The target was the bacterial capsular polysaccharide assembling protein CapF C-terminal domain-containing protein.

Target sequence: MSHEILKPSFERNDERGHFQEVLNDGHWENLIRGSMKADAVMGNHYHKKTVIFFYISRGSATIKTVNVENGERDEFRVGTSQGVILKTNESHAIKFLEESDFIMLKSLRYDAADSDTFSFPVED

Starting minibinder sequence: QETEREREIKEQVKAFKKIKKLAKKYGLDFDELMQEKDDPTAALKKILAKLKGKPAAARKLKKLFSSSGFNKSKQGKAIIAALKAILKQ

Backbone model:
């Protein structure tokens, strides 16, 4: 497996509630959060310049990747309180196994005129 | 079974590179055509303008496109529709 599963860098539970430092590394210009139904698929695309940190706050997904330059592939699961870095030139498909909440950090701002997002199917 | 999947992916990547080279020969930027955008109409217009009257090129590109699964996305479906329109003429 060429992808490292990442966990919160710090976590605290006490009488006030639950606190997580989801990620304490990298340079990020875009934050997305969302919810997805079971069997929903995101992705089937790659980026030339944008690096992504993907994190599941509740639920689980399988991720399939294909490097569009050399054909190297990976397939792995991301569960609750787990994340992964998705690399440039790596087409990814994220299939949610159950109703899930997620966070995504991207290294570049979104620009509708130049999305840096190129279709390359990995998952049906 | 893993070996078969690896072969399929390698063939997909090879087809991807062939499609890019063939598109460039006719003045089309395949990466730009497959870039996710709200409106794929611009991609249709570019294909029609560059490949009008060139059914052999359209046929070859369509074959490579379909054999590699690139026809499944919104952008890919728009490209296939444009290629089919050229081939009906």
């Amino acid at each position: 497996m060429s992808h490292e599963i990442l966990k919160p860098s710090f976590e605290r539970n006490d009488e006030r509630g639950h606190f997580q430092e989801v990620l304490n590394d990298g340079h990020w210009e875009n934050l997305i959060r969302g919810s997805m139904k079971a069997d929903a698929v995101m992705g089937n695309h790659y980026h030339k310049k944008t690096v992504i940190f993907f994190y599941i706050s509740r639920g689980s997904a399988t991720i399939k990747t294909v490097n569009v330059e050399n054909g190297e592939r990976d397939e792995f699961r991301v569960g609750t309180s787990q994340g992964v870095i998705l690399k440039t030139n790596e087409s990814h498909a994220i299939k949610f196994l159950e109703e899930s909440d997620f966070i995504m950090l991207k290294s570049l701002r979104y620009d509708a005129a130049d999305s840096d997002t190129f279709s390359f199917p990995v998952e049906d | 079974q893993e070996t078969e999947r690896e072969r399929e992916i390698k063939e997909q990547v090879k087809a991807f590179k062939k499609i890019k080279k063939l598109a460039k020969k006719y003045g089309l930027d395949f990466d730009e055509l497959m870039q996710e955008k709200d409106d794929p109409t611009a991609a249709l217009k570019k294909i029609l303008a560059k490949l009008k009257g060139k059914p052999a090129a359209a046929r070859k590109l369509k074959k490579l496109f379909s054999s590699s699964g690139f026809n499944k996305s919104k952008q890919g479906k728009a490209i296939i529709a444009a290629l089919k329109a050229i081939l009906k003429q």

Every structure and every effect on binding described here was predicted by computer rather than measured.

The first mutant combined F16W and Q75S, and it came out far behind the starting design in the prediction. Binder Phe16, on helix 1, had rested against target Tyr46, Val68 and Phe120, while Gln75, on helix 5, had hydrogen-bonded to target Ser119. The mutant could not be placed reliably on the target. Tryptophan may have been too bulky, or serine too short, but the two effects could not be separated. The starting design remained the incumbent, the design on which the next edit was made.

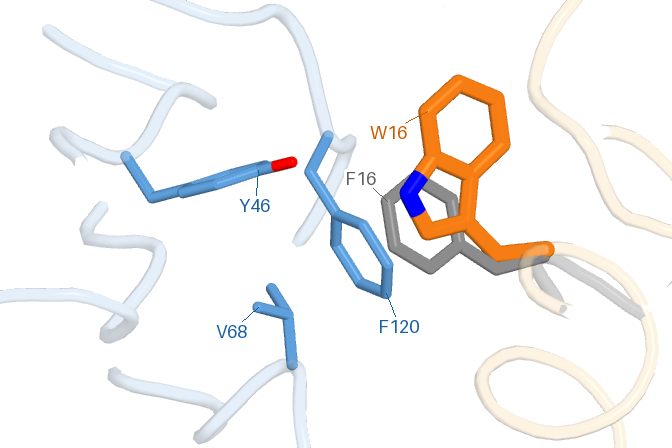
F16W is shown with target Tyr46, Val68 and Phe120, with the old side chain in gray, the new one in orange and the target residues in blue. Dashes in these pictures mark polar contacts in a single prediction; a bond that most other predictions lack is treated as absent in the text.

Q12Y, on helix 1, was predicted to be deleterious. Binder Gln12 had lain against target Phe120 and hydrogen-bonded to the backbone of target Pro121. A rigid phenol ring might not reproduce the bond made by a flexible amide, although the modelled placement was too uncertain to show this. Gln12 stayed.

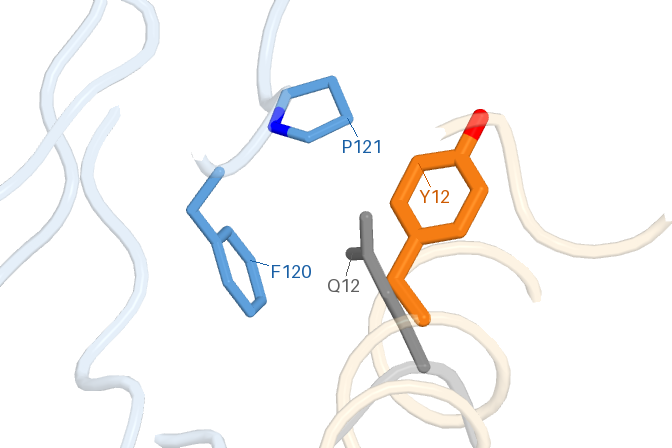
Q12Y is shown beside target Phe120 and Pro121.

With E6D, the binder was predicted to bind better. Glu6, on helix 1, had only grazed target Arg73, whereas Asp6 formed a salt bridge with that strand residue. Both side chains are negative, so the gain probably came from the shorter one holding its carboxylate in a more suitable place. The hydrogen bond from binder Gln75 to target Ser119 was lost, yet this mutant became the incumbent.

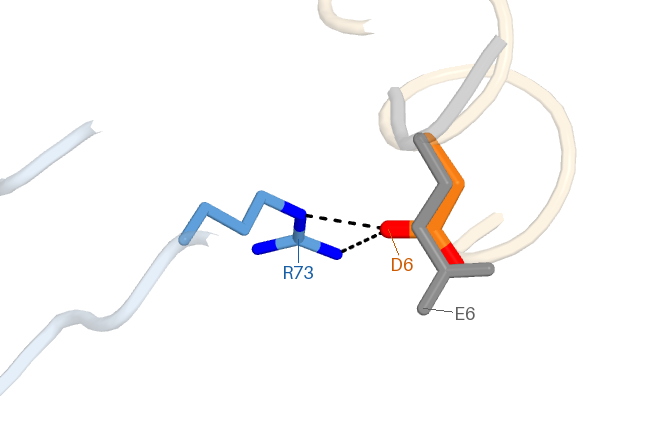
E6D is shown with target Arg73.

The I9V mutant was superior by the score. Binder Val9, on helix 1, touched the same target strand residues as isoleucine had: Val66, Gly71 and Arg73. One turn along the helix, binder Val13 gained a contact with target Val68. Trimming the side chain while keeping it branched and nonpolar may have let the helix settle more snugly. The edit was carried forward with Asp6.

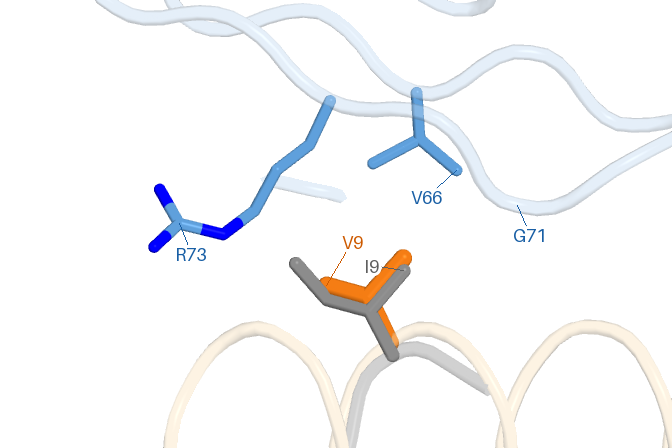
I9V is shown among target Val66, Gly71 and Arg73.

Next came Q12W, which was predicted to bind far worse than the incumbent. Binder Trp12 still lay against target Phe120, but the hydrogen bond that glutamine had made to the backbone of target Pro121 was gone. In this setting, the larger ring apparently offered nothing to make up for that polar contact. The incumbent was unchanged.

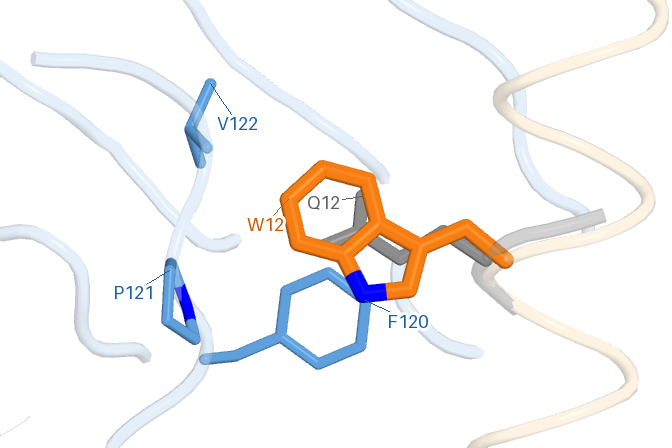
Q12W is shown with target Phe120, Pro121 and Val122.

D6L and K17L, made together on helix 1, were strongly deleterious in the prediction. Binder Leu6 touched target Arg73 but could not form the salt bridge. Binder Lys17 had hydrogen-bonded to the backbone of target Glu69, whereas Leu17 merely brushed target Val68 and Glu69. Each edit removed a polar interaction, so either or both could have been responsible. Neither was kept.

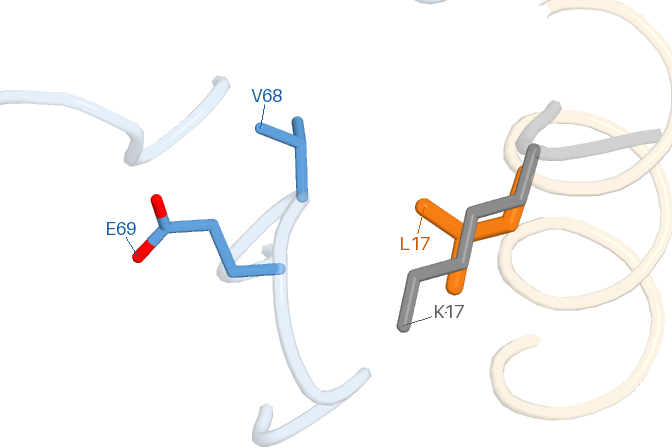
K17L is shown near target Val68 and Glu69.

The V9N mutant was far inferior by the score. Binder Asn9 retained contact with target Val66 and Arg73 but no longer met target Gly71. An amide gives up favorable interactions with water when it is buried, and here it gained no hydrogen bond to the target in return, which may explain the cost. Val9 was retained.

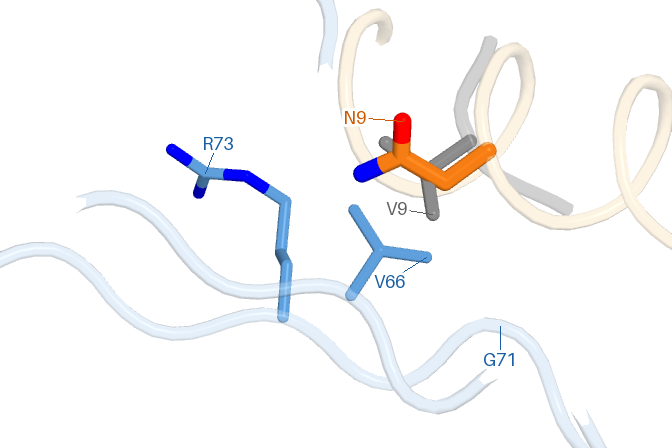
V9N is shown with target Val66, Gly71 and Arg73.

In a binder loop, F70N came out behind in the prediction. Phe70 had covered target Phe120 and Pro121, while Asn70 only skimmed those residues and target Ser119. Elsewhere, binder Lys17 gained packing against target Glu69, and binder Met34 lost its packing against target Ser119. The target's phenylalanine and proline rings probably suited a broad nonpolar partner more than a small amide. The edit was dropped.

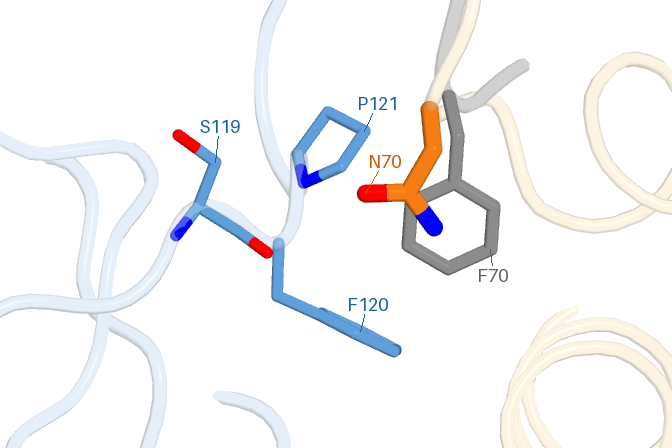
F70N is shown alongside target Ser119, Phe120 and Pro121.

A mutant carrying V9I and A15N was predicted to bind worse. Binder Ile9 touched target Val66 and Arg73 but not Gly71, and binder Val13 lost its contact with target Val68. Position 15, also on helix 1, had no lasting contact with the target as either residue. The result agreed with the earlier preference for valine over isoleucine, although asparagine, a poorer helix former than alanine, may have contributed. The incumbent stood.

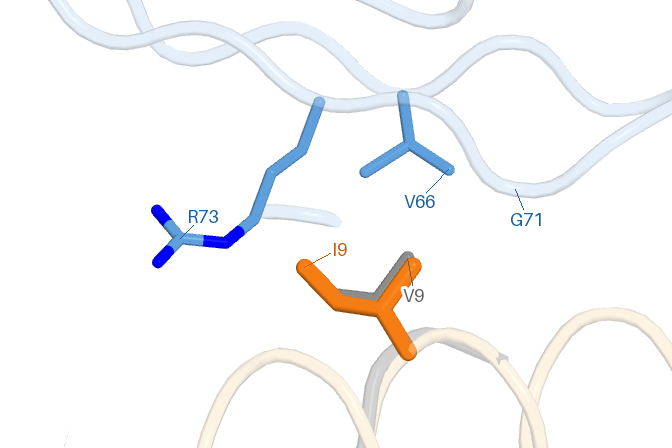
V9I is shown against target Val66, Gly71 and Arg73.

Pairing Q12W with G69N gave a mutant that came out ahead in the prediction. Binder Trp12 lay against target Phe120 and Val122, again giving up glutamine's hydrogen bond to the backbone of target Pro121. This time binder Asn69 bonded to that backbone from a loop, where glycine had made little contact. Binder Ser73 also moved against target Pro121, while binder Gln35 lost its hydrogen bond to target Ser115.

Because Q12W alone had been strongly deleterious on this same incumbent, adding G69N accounted for the reversal. A plausible reading is that Asn69 took over the backbone bond and left Trp12 free to contribute nonpolar surface. G69N was not tried alone, so whether it needed the tryptophan remained unknown. Both edits were carried forward.

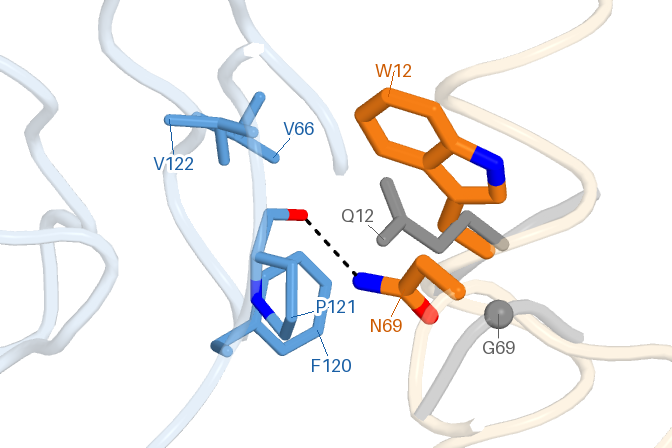
Q12W and G69N are shown with target Val66, Phe120, Pro121 and Val122.

R5S, near the start of helix 1, was inferior by the score. Binder Arg5 had sat close to the positive charges of target Lys64 and Arg73, but it had also lain along Arg73 and hydrogen-bonded to the backbone of target Val122. Ser5 kept only a faint contact with target Arg73. The long side chain's interactions seemingly outweighed any repulsion, and the return of the bond between binder Gln35 and target Ser115 did not compensate. Arg5 stayed.

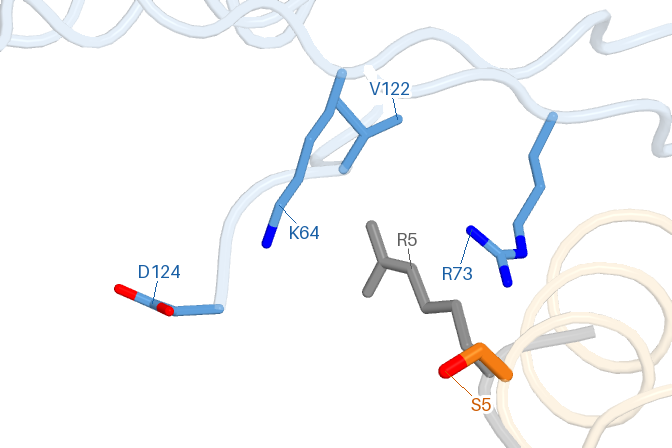
R5S is shown with target Lys64, Arg73, Val122 and Asp124.

The prediction put Q75F, on helix 5, far behind the incumbent. By then binder Gln75 had only a marginal contact with target Ser119, and the mutant yielded no dependable binding arrangement. The contacts did not explain so large an effect. The edit was discarded.

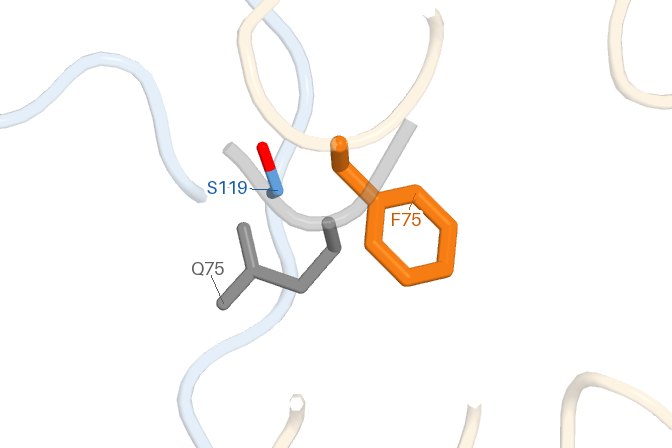
Q75F is shown near target Ser119, with the mutant laid onto the earlier design's pose.

F16R was predicted to be beneficial. Binder Arg16 preserved the packing that phenylalanine had made with target Val68 and Phe120, and it replaced packing against target Tyr46 with a hydrogen bond. Arginine has a hydrocarbon stem and a polar tip, a combination that probably suited a nonpolar patch bordered by a tyrosine hydroxyl. Binder Gln35 also regained its bond to target Ser115, while binder Phe70 lost its packing against target Pro121. This mutant became the incumbent.

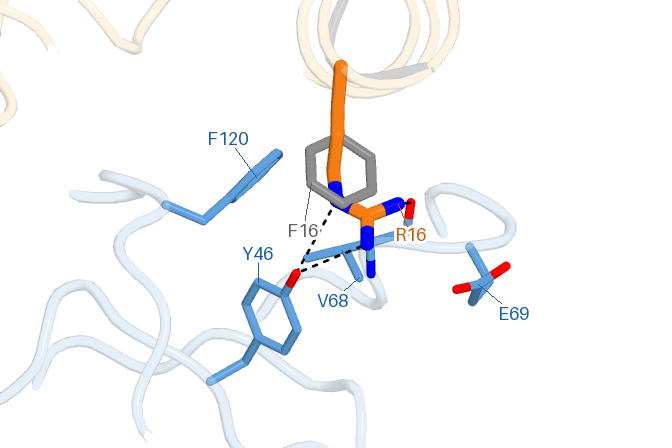
F16R is shown among target Tyr46, Val68, Glu69 and Phe120.

The charge reversal E36R, in a binder loop, was predicted to be roughly neutral. Arg36 lost the hydrogen bond and packing that glutamate had made with target His45. It still rested on target Thr117, however, and its backbone still bonded to target Ser115 and Thr117. Neighboring binder Gln35 shifted its Ser115 bond to that target residue's backbone. Position 36 thus appeared to work largely through its main chain, which a side-chain swap can leave intact. The incumbent kept Glu36.

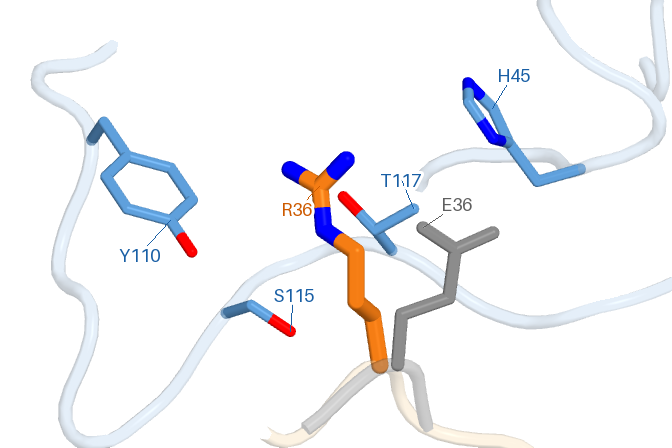
E36R is shown with target His45, Tyr110, Ser115 and Thr117.

With N69Y, the binder was predicted to bind much worse. Tyr69 lay against target Phe120 and Pro121 but lacked asparagine's hydrogen bond to the Pro121 backbone. Binder Val9, Lys72 and Ser73 also lost interactions with target Arg73, Pro121 and Ser119, respectively, although binder Asp31 gained a hydrogen bond to target Tyr46. The result supported the idea that the Pro121 backbone needed a polar partner, though the bulky ring may also have displaced its neighbors. Asn69 was retained.

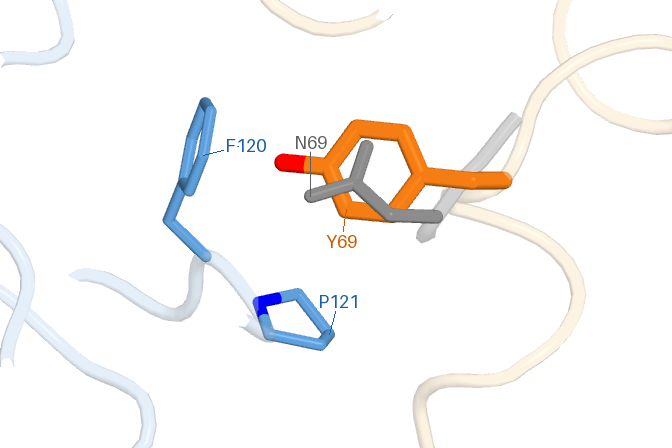
N69Y is shown beside target Phe120 and Pro121.

V13F, on helix 1, came out behind in the prediction. Binder Val13 had touched target Val68, and Phe13 extended that reach to target Val66, Gly71 and Phe120. Meanwhile, binder Val9 lost its packing against target Gly71 and Arg73, as did binder Arg16 against target Val68. The ring probably gained its contacts by crowding the residues one turn to either side. Val13 stayed.

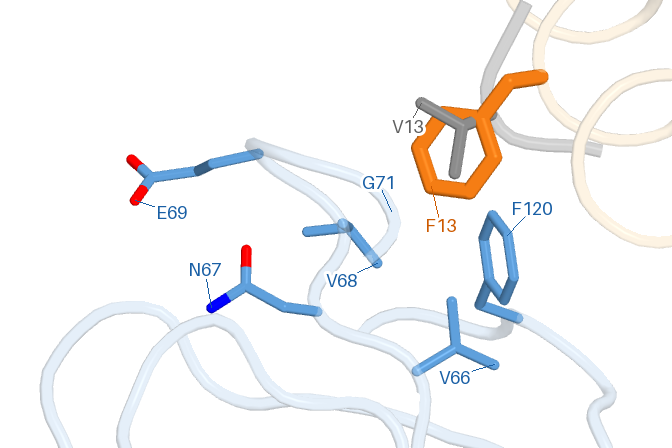
V13F is shown with target Val66, Asn67, Val68, Glu69, Gly71 and Phe120.

By the score, R16L was far inferior to the incumbent. Binder Arg16 had bonded to target Tyr46 while lying across target Val68 and Phe120, and no trustworthy placement emerged for the leucine mutant. Loss of the hydrogen bond was unlikely to be the whole cause, since phenylalanine had occupied the site without it. Leucine may have lacked the reach or the flat surface that phenylalanine and arginine share. The edit was not kept.

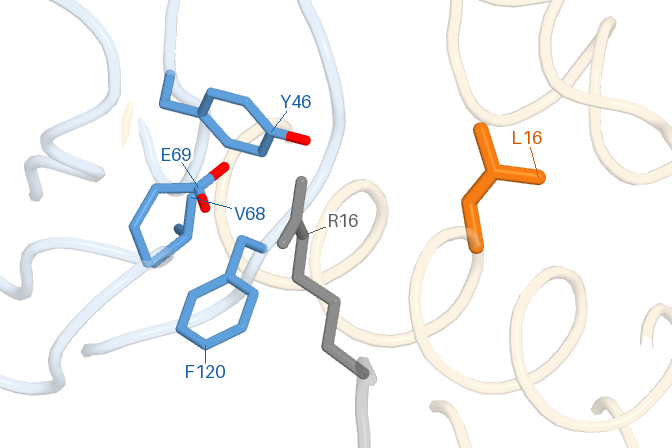
R16L is shown with target Tyr46, Val68, Glu69 and Phe120, with the mutant laid onto the earlier design's pose.

W12F was predicted to be deleterious. Binder Phe12 still met target Phe120, but it touched target Pro121 in place of Val122, and binder Gln35 lost its hydrogen bond to target Ser115. With Asn69 present, tryptophan's larger ring system seemed better able to span target Phe120 and Val122. Trp12 remained.

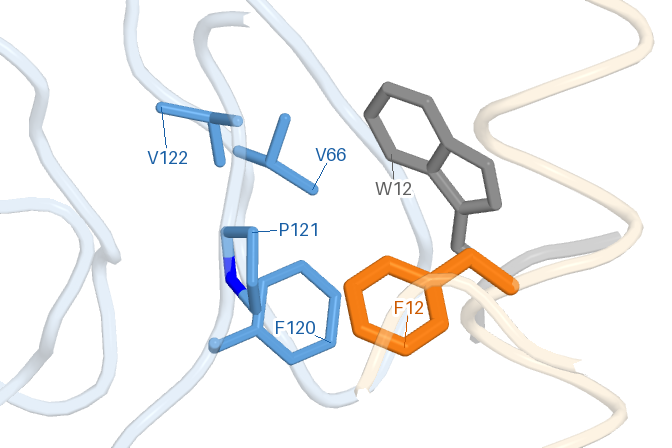
W12F is shown with target Val66, Phe120, Pro121 and Val122.

The best design overall carried E6D, I9V, Q12W, F16R and G69N. It was predicted to bind far better than the starting design, and its interface was modelled with confidence.

Final minibinder sequence: QETERDREVKEWVKARKKIKKLAKKYGLDFDELMQEKDDPTAALKKILAKLKGKPAAARKLKKLFSSSNFNKSKQGKAIIAALKAILKQ

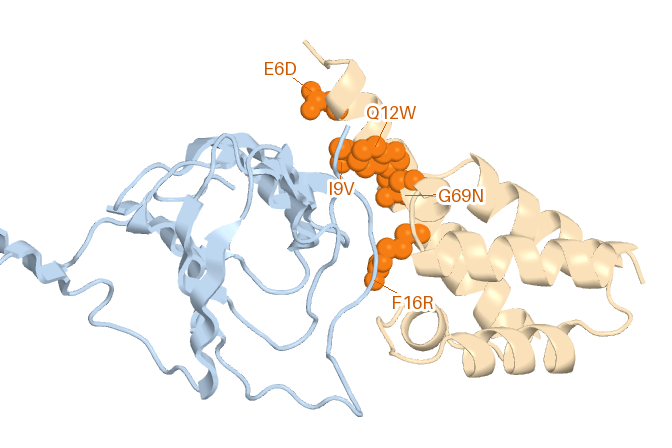
The whole final complex is shown with the target in pale blue, the binder in pale orange and the side chains that differ from the start as orange spheres.

Taken together, the predictions favored a binder whose helix 1 fitted closely over the target surface around Val66, Val68, Gly71 and Arg73. On that helix they preferred aspartate at position 6 for the salt bridge to target Arg73, and arginine over serine at position 5 despite the nearby positive charges. Small, nonpolar valines suited positions 9 and 13. Position 16 did best with arginine, which could lie across target Val68 and Phe120 while bonding to target Tyr46.

Along the target loop from Asp114 to Val122, the predictions favored aromatic packing combined with hydrogen bonds to the backbone. Binder Trp12 and Phe70 covered target Phe120, but tryptophan was favored only when Asn69 supplied the bond to target Pro121. Binder Met34, Gln35 and Glu36 held the earlier part of that loop, with position 36 tolerating a charge reversal, and binder Asp31 paired with target Lys48.

The predictions argued against larger side chains at binder positions 9 and 13, asparagine at 9 or 70, leucine at 16 and phenylalanine at 75. They also disfavored replacing the polar pair Asp6 and Lys17 with leucines, and adding aromatic rings that left the backbone of target Pro121 without a hydrogen-bond partner.